Student: How does a binder grip a helical surface where arginines lie close to acidic side chains, with only a few nonpolar spots among them? That is the problem on this TIGR02301 family protein from an unclassified Mesorhizobium.

Target sequence: MLKSISVPICLAAVLTAVPSQAQTQEEIENLADAAGSAAADFEACGRSSMARRIKGRFESLAAICASGNAGEDAALNAFSLGYSNRLNDISDQGGTCRGNYQSRFDVIMDGLRRAYKSC

Starting 80-residue minibinder: MTVEEIKAYFKDKETYESVEKEVAELVAVVKSDDVEDEKLEEAKEIVLENLKKKNPDDPERNERLARKIGALLFLASRNQ

Co-folded model of the target and the binder:
Amino acid sequence: MLKSISVPICLAAVLTAVPSQAQTQEEIENLADAAGSAAADFEACGRSSMARRIKGRFESLAAICASGNAGEDAALNAFSLGYSNRLNDISDQGGTCRGNYQSRFDVIMDGLRRAYKSC
Amino acid sequence: MTVEEIKAYFKDKETYESVEKEVAELVAVVKSDDVEDEKLEEAKEIVLENLKKKNPDDPERNERLARKIGALLFLASRNQ
């Protein structure tokens, strides 16, 4: 039923009963902004290793689980945008280098791992 | 991960064949060792540089292929 895009629009309720196969791409894109923003925070605060590890794991997730080349590009662009926007905010406001970097890092990496397992 | 799964993963037979030996060697090393994310990133960078030397005319394809190879190393790692 994948190519059942010919499926009538009025059956949206039926689509909500289908297993969540499309959620992987949406989940990747939702994580992209958070992961990119976290990478910018870590980079700005001298945690370059954490920033590189988040980016690398996100790239692997996109390469494996995104919806084709277009999905991979969309996910990577969303990551880059989150990174750039956060870096600009830090430049304008001053960053904060206090807090729970390890906990935030662990949450992001676990989220990426969960998204991978659902694809 | 089987050789057949790796071949299917790339879909581009010509490109897979151009890096087949390098990919197989990297996958074997990763599976036999507990490889950290940082080492996976270093391997991906090496692959990208090799791809640039072999295929200088298509940088976007090289980057996409390097990401695909990096993802294979991640899959082969015990720390998925």

Tutor: It must match charge and shape together. All structures and binding outcomes here are model predictions, not assay measurements. Mutations are always in the binder, and each design is compared with the template, the best design so far.

Student: What about D37E with G70S? Asp37 forms salt bridges with target Arg53 and Arg57 and packs against Arg53; Gly70 grazes target Ser60.

Tutor: Predicted binding is weaker. Glu37 keeps the bridges but loses the packing, Ser70 adds nothing, and binder Glu38 loses its bridge to target Arg52. The longer acid may fit less snugly.

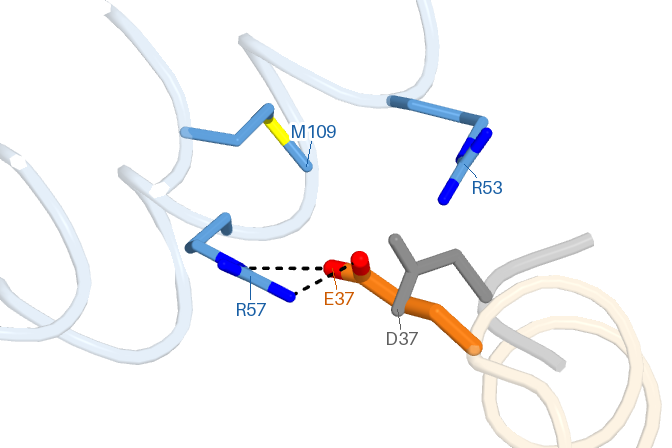
D37E near target Arg53 and Arg57, with the old side chain gray, the new one orange and target residues blue. Dashes in these pictures mark polar contacts in a single prediction; a bond that most other predictions lack is treated as absent in the text.

Student: And R64V, L75M and Q80M? Arg64 bridges target Glu72 and Asp73 and rests on Asn69. Leu75 packs against target Ile64 and Tyr116, while Gln80 skims Arg113 and Tyr116.

Tutor: These are expected to reduce affinity sharply. No reliable pose emerges, possibly because valine cannot pair with the target's acids.

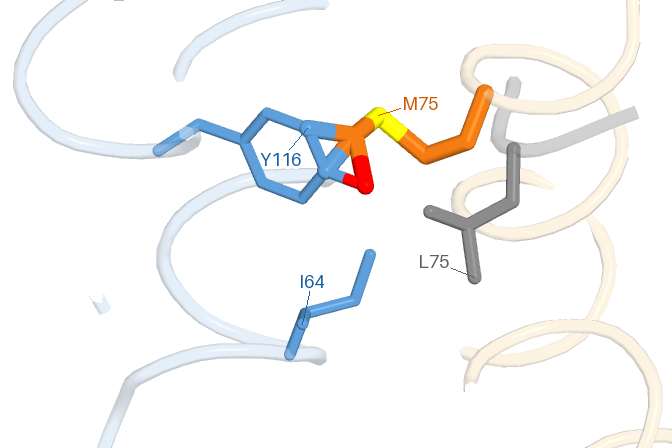
L75M beside target Ile64 and Tyr116.

Student: D37G with R64L changes the residues bridging target Arg53 and Arg57 on one side, Glu72 and Asp73 on the other.

Tutor: Predicted binding is much weaker, and placement is uncertain. Removing both charges probably releases two anchors.

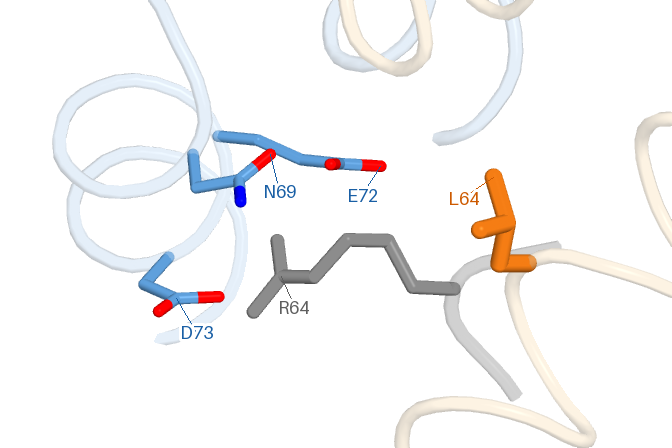
R64L overlaid on the template's pose, near target Asn69, Glu72 and Asp73.

Student: Take D37I, E41R, K44R and R67A. Besides Asp37's arginine contacts, Glu41 lies on target Gly56 near Glu59, Lys44 bridges Glu59, and Arg67 bridges Glu72 while packing against Glu59 and Leu76.

Tutor: Expect a large reduction in affinity. The model finds no convincing arrangement; losing the charges at binder positions 37 and 67 is a plausible cause.

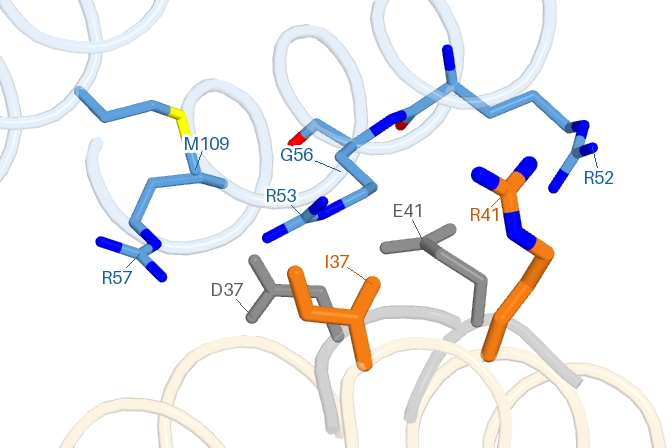
D37I and E41R overlaid on the template's pose, near target Arg52, Arg53, Gly56 and Arg57.

Student: What of R64S and R67E, at the two arginines pairing with target Glu72?

Tutor: Predicted binding is far weaker, without a dependable pose. Serine is short and neutral, and glutamate would probably repel this acidic patch.

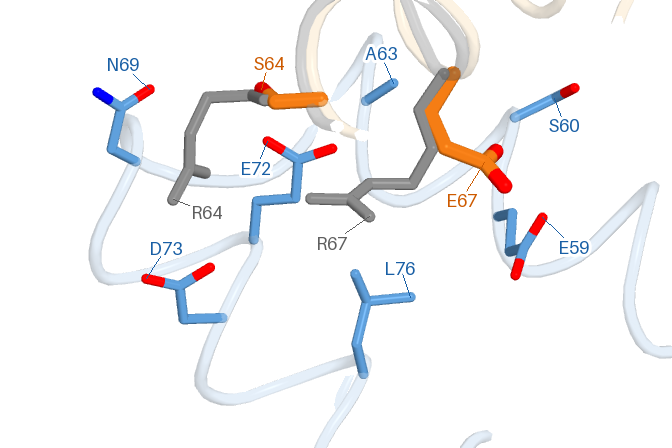
R64S and R67E overlaid on the template's pose, near target Glu59, Glu72 and Asp73.

Student: Consider Y9F, K44Q, R64E and L75F. Tyr9 brushes target Ile64, Lys44 and Arg64 bridge target acids, and Leu75 meets Ile64 and Tyr116.

Tutor: Together they are expected to reduce affinity greatly. The complex is poorly defined, perhaps because Glu64 would face acids, though no mutation is isolated.

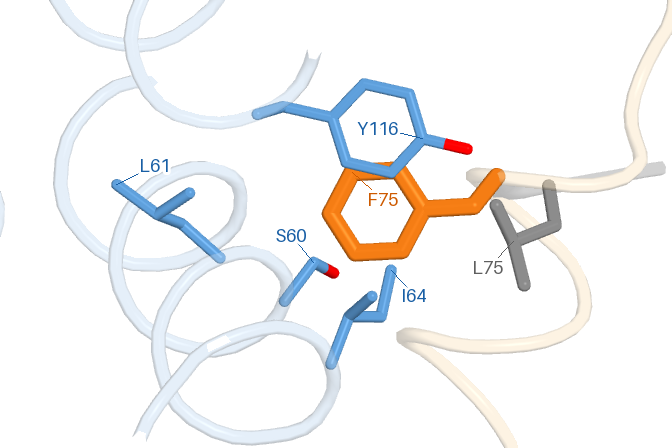
L75F overlaid on the template's pose, near target Ile64 and Tyr116.

Student: How about D33Q and E41I? Asp33 has no steady contact; Glu41 sits on target Gly56, near the like charge of Glu59.

Tutor: Predicted binding is stronger, so this becomes the template. The pose shifts: Ile41 packs against target Arg52, and binder Phe74 trades target Tyr116 for Gly56. Isoleucine likely relieves repulsion while covering the arginine's hydrocarbon stem.

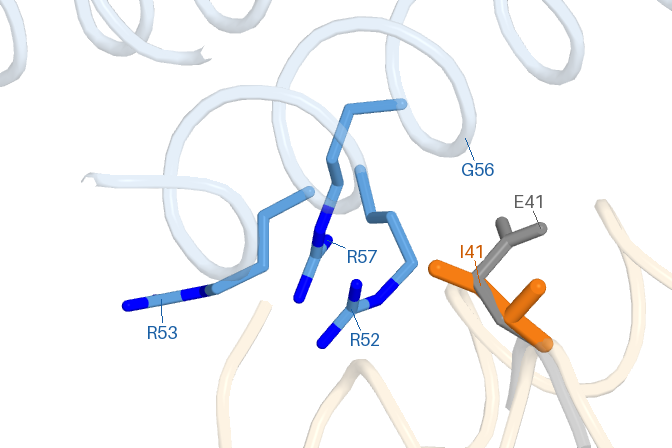
E41I near target Arg52, Arg53 and Gly56.

Student: Then I6L, R64W and F74Y? Ile6 makes no lasting contact. Arg64 has its bridges plus a hydrogen bond to target Asn69's backbone, and Phe74 covers target Gly56 and Arg57.

Tutor: Predicted binding is much weaker, with no trustworthy pose. Tryptophan cannot replace those bridges, which may explain it, so tyrosine's own effect stays unclear.

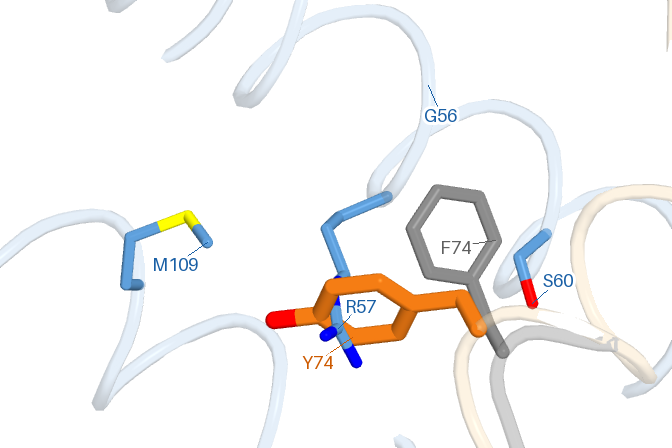
F74Y overlaid on the template's pose, near target Gly56, Arg57 and Ser60.

Student: What do L75A and R78D do? Leu75 rests against target Tyr116; Arg78 has no steady partner.

Tutor: They are expected to enhance affinity, and both carry forward. Asp78 bridges target Arg57, plausibly outweighing Ala75's fainter contact with Tyr116. In the shifted pose, target Ser60 gains packing from binder Phe74 and a hydrogen bond from binder Ala71's backbone.

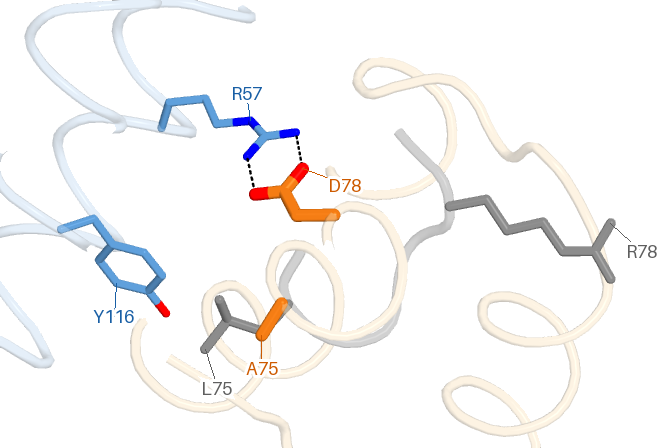
L75A and R78D with target Arg57 and Tyr116.

Student: And V3L, I6V, E22A and G70L? Ile6 now packs against target Ile64 and Gly70 grazes Ser60; the others lack steady contacts.

Tutor: Predicted binding is stronger, and all four join the template. Leu70 settles onto target Gly56, probably filling space left by glycine's missing side chain. Binder positions 6 and 9 both stop packing against target Ile64.

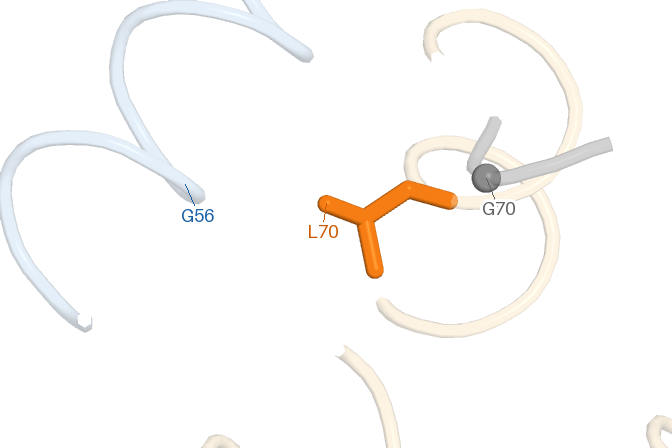
G70L at target Gly56, with the old binder overlaid on the new pose.

Student: What about D37P and F74L? Asp37 holds target Arg53 and Arg57; Phe74 spans Gly56, Arg57 and Ser60.

Tutor: The pair is expected to reduce affinity severely, and the binder has no clear placement. Proline removes the charge and may disturb the helix, while leucine offers less surface.

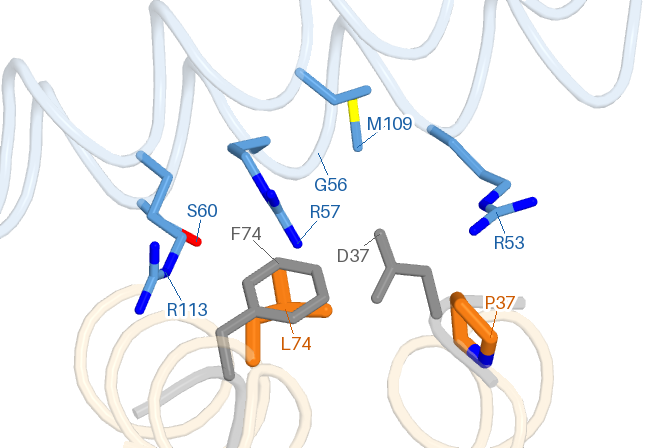
D37P and F74L near target Arg53, Gly56, Arg57 and Ser60.

Student: Suppose we take E60Q, L70A and D78G. Glu60 is near the like-charged target Asp73, Leu70 covers Gly56, and Asp78 bridges Arg57.

Tutor: Predicted binding is weaker. The pose moves, Gln60 only skims target Asp73, Ala70 brushes Ser60, and Gly78 has no partner. Lost packing and pairing apparently outweigh any relief from repulsion.

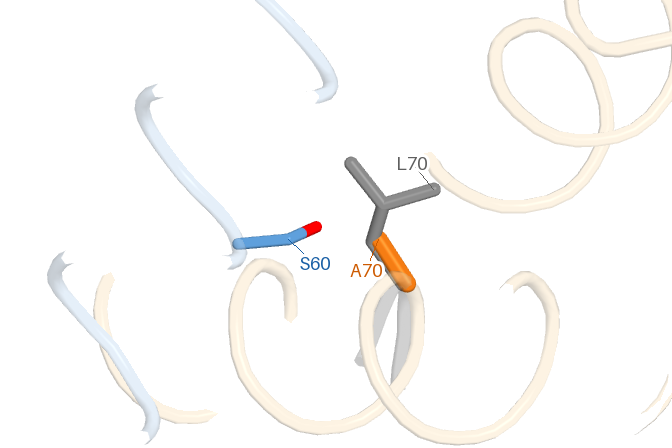
L70A near target Ser60, with the old binder overlaid on the new pose.

Student: And M1V, V23W and K68L? Only Lys68 reaches the target, lightly touching Ala63, Ile64 and Glu72.

Tutor: They are expected to reduce affinity substantially. Leu68 loses just the faint touch on target Glu72, and the others remain without contacts, so the interface does not explain the drop.

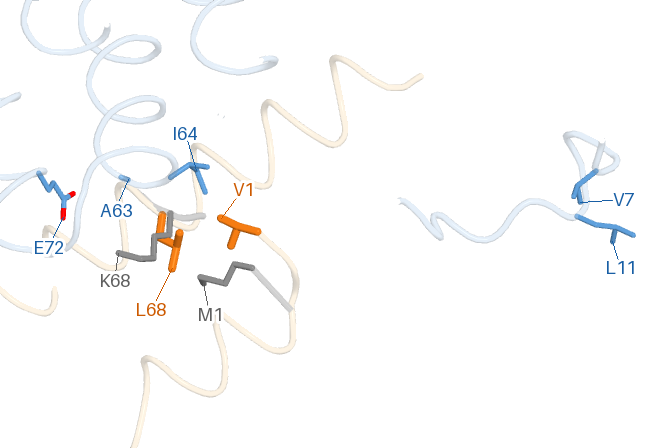
M1V and K68L with target Ala63, Ile64 and Glu72.

Student: How do D37E, R64Q, R67K and L70N fare? Asp37 pairs with the target's arginines, Arg64 and Arg67 with its acids, and Leu70 covers its Gly56.

Tutor: Predicted binding is far weaker. The binder shifts, with Glu37 keeping its contacts and Asn70 hydrogen bonding to target Ser60. Neither Gln64 nor Lys67 bridges the acids, the likeliest cost despite new contacts elsewhere.

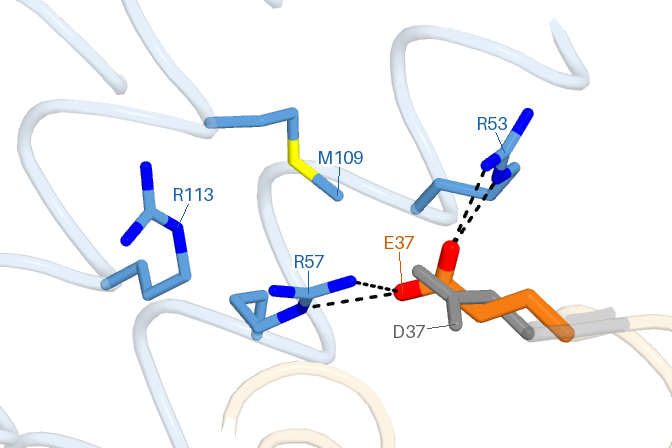
D37E near target Arg53 and Arg57.

Student: What of S18E, A28K and A75N? Ala75 grazes target Tyr116; the others have no steady contacts.

Tutor: These are expected to enhance affinity and enter the template. Asn75 still only grazes Tyr116, so the cause is unclear. Elsewhere, binder Ile41 gains packing on target Arg53 and binder Lys44 bridges target Glu59, while binder Glu38 stops packing against target Ser49.

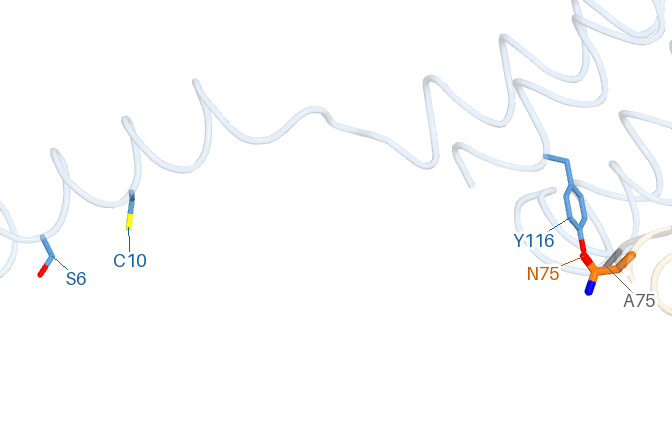
A75N near target Tyr116.

Student: And D37T with K68H? Asp37 bridges target Arg53 and Arg57, and Lys68 brushes Ala63.

Tutor: Predicted binding is much weaker. His68 packs against target Ile64 and Thr37 against Arg53, but both bridges vanish. Packing alone seems a poor substitute for that charge.

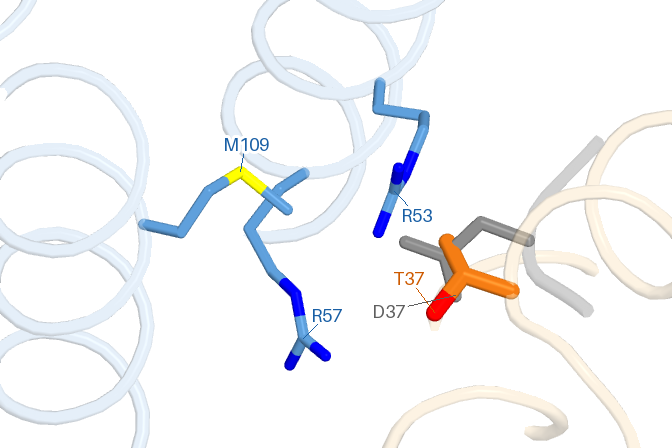
D37T near target Arg53 and Arg57.

Student: Consider D37H, E38Q, R64K and A71V. Asp37 and Arg64 hold their usual bridges. Glu38 hydrogen bonds to target Ser49 and rests on Arg53; Ala71 nestles against Ser60 and Ile64.

Tutor: A steep reduction in affinity is expected, and no credible pose remains. Two acids disappear, lysine may not reproduce arginine's pairing, and valine could crowd the helices.

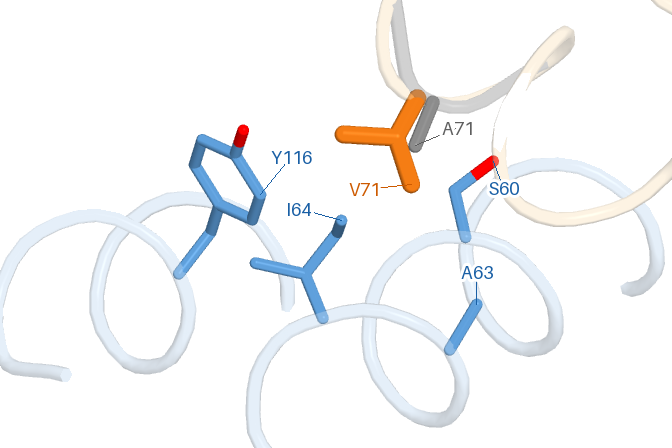
A71V overlaid on the template's pose, near target Ser60, Ala63 and Ile64.

Student: What about L70M and F74M? Both old residues cover target Gly56, with Phe74 also on Arg57 and Ser60.

Tutor: Predicted binding is essentially unchanged, and the template stays. Both methionines cover Gly56 and Met74 keeps Arg57, suggesting that flexible nonpolar chains can serve. Binder Glu38 gains a bridge to target Arg52, while binder Ile41, Lys44 and Ala71 lose some contacts.

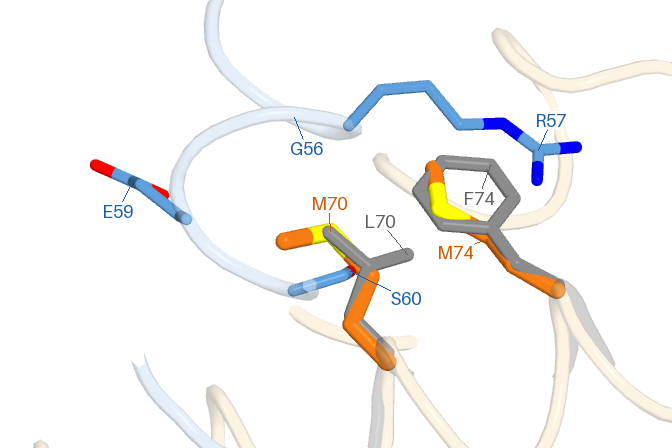
L70M and F74M near target Gly56, Arg57 and Ser60.

Student: Which design is best overall?

Tutor: The one completed by S18E, A28K and A75N. Its predicted binding is far stronger than the start's, with a confidently modelled interface.

Final sequence: MTLEEVKAYFKDKETYEEVEKAVAELVKVVKSQDVEDEKLIEAKEIVLENLKKKNPDDPERNERLARKILALLFNASDNQ

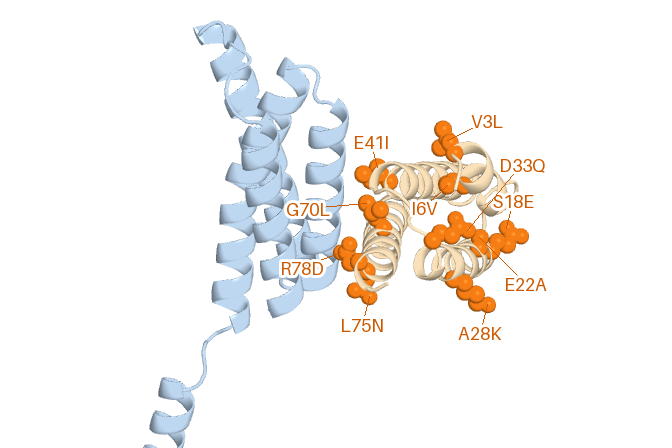
The final complex, with the target pale blue, the binder pale orange and side chains differing from the start as orange spheres.

Student: So what does this target want?

Tutor: The predictions favor matched charges around a nonpolar center. Binder Asp37 and Asp78 address target Arg53 and Arg57, Glu42 pairs with target Arg52, and Glu38 hydrogen bonds to target Ser49. Binder Arg64 and Arg67 engage the target's Glu72 and Asp73 patch, with Lys44 on target Glu59.

Between them, the predictions favor binder Ile41 against target Arg52 and Arg53, sizeable nonpolar residues at 70 and 74 over target Gly56, and small Ala71 against target Ser60 and Ile64. They argue against replacing binder Asp37, Arg64 or Arg67, even conservatively, or placing acids opposite the target's acids. Since these mutations all came in groups, each position's individual role remains an inference.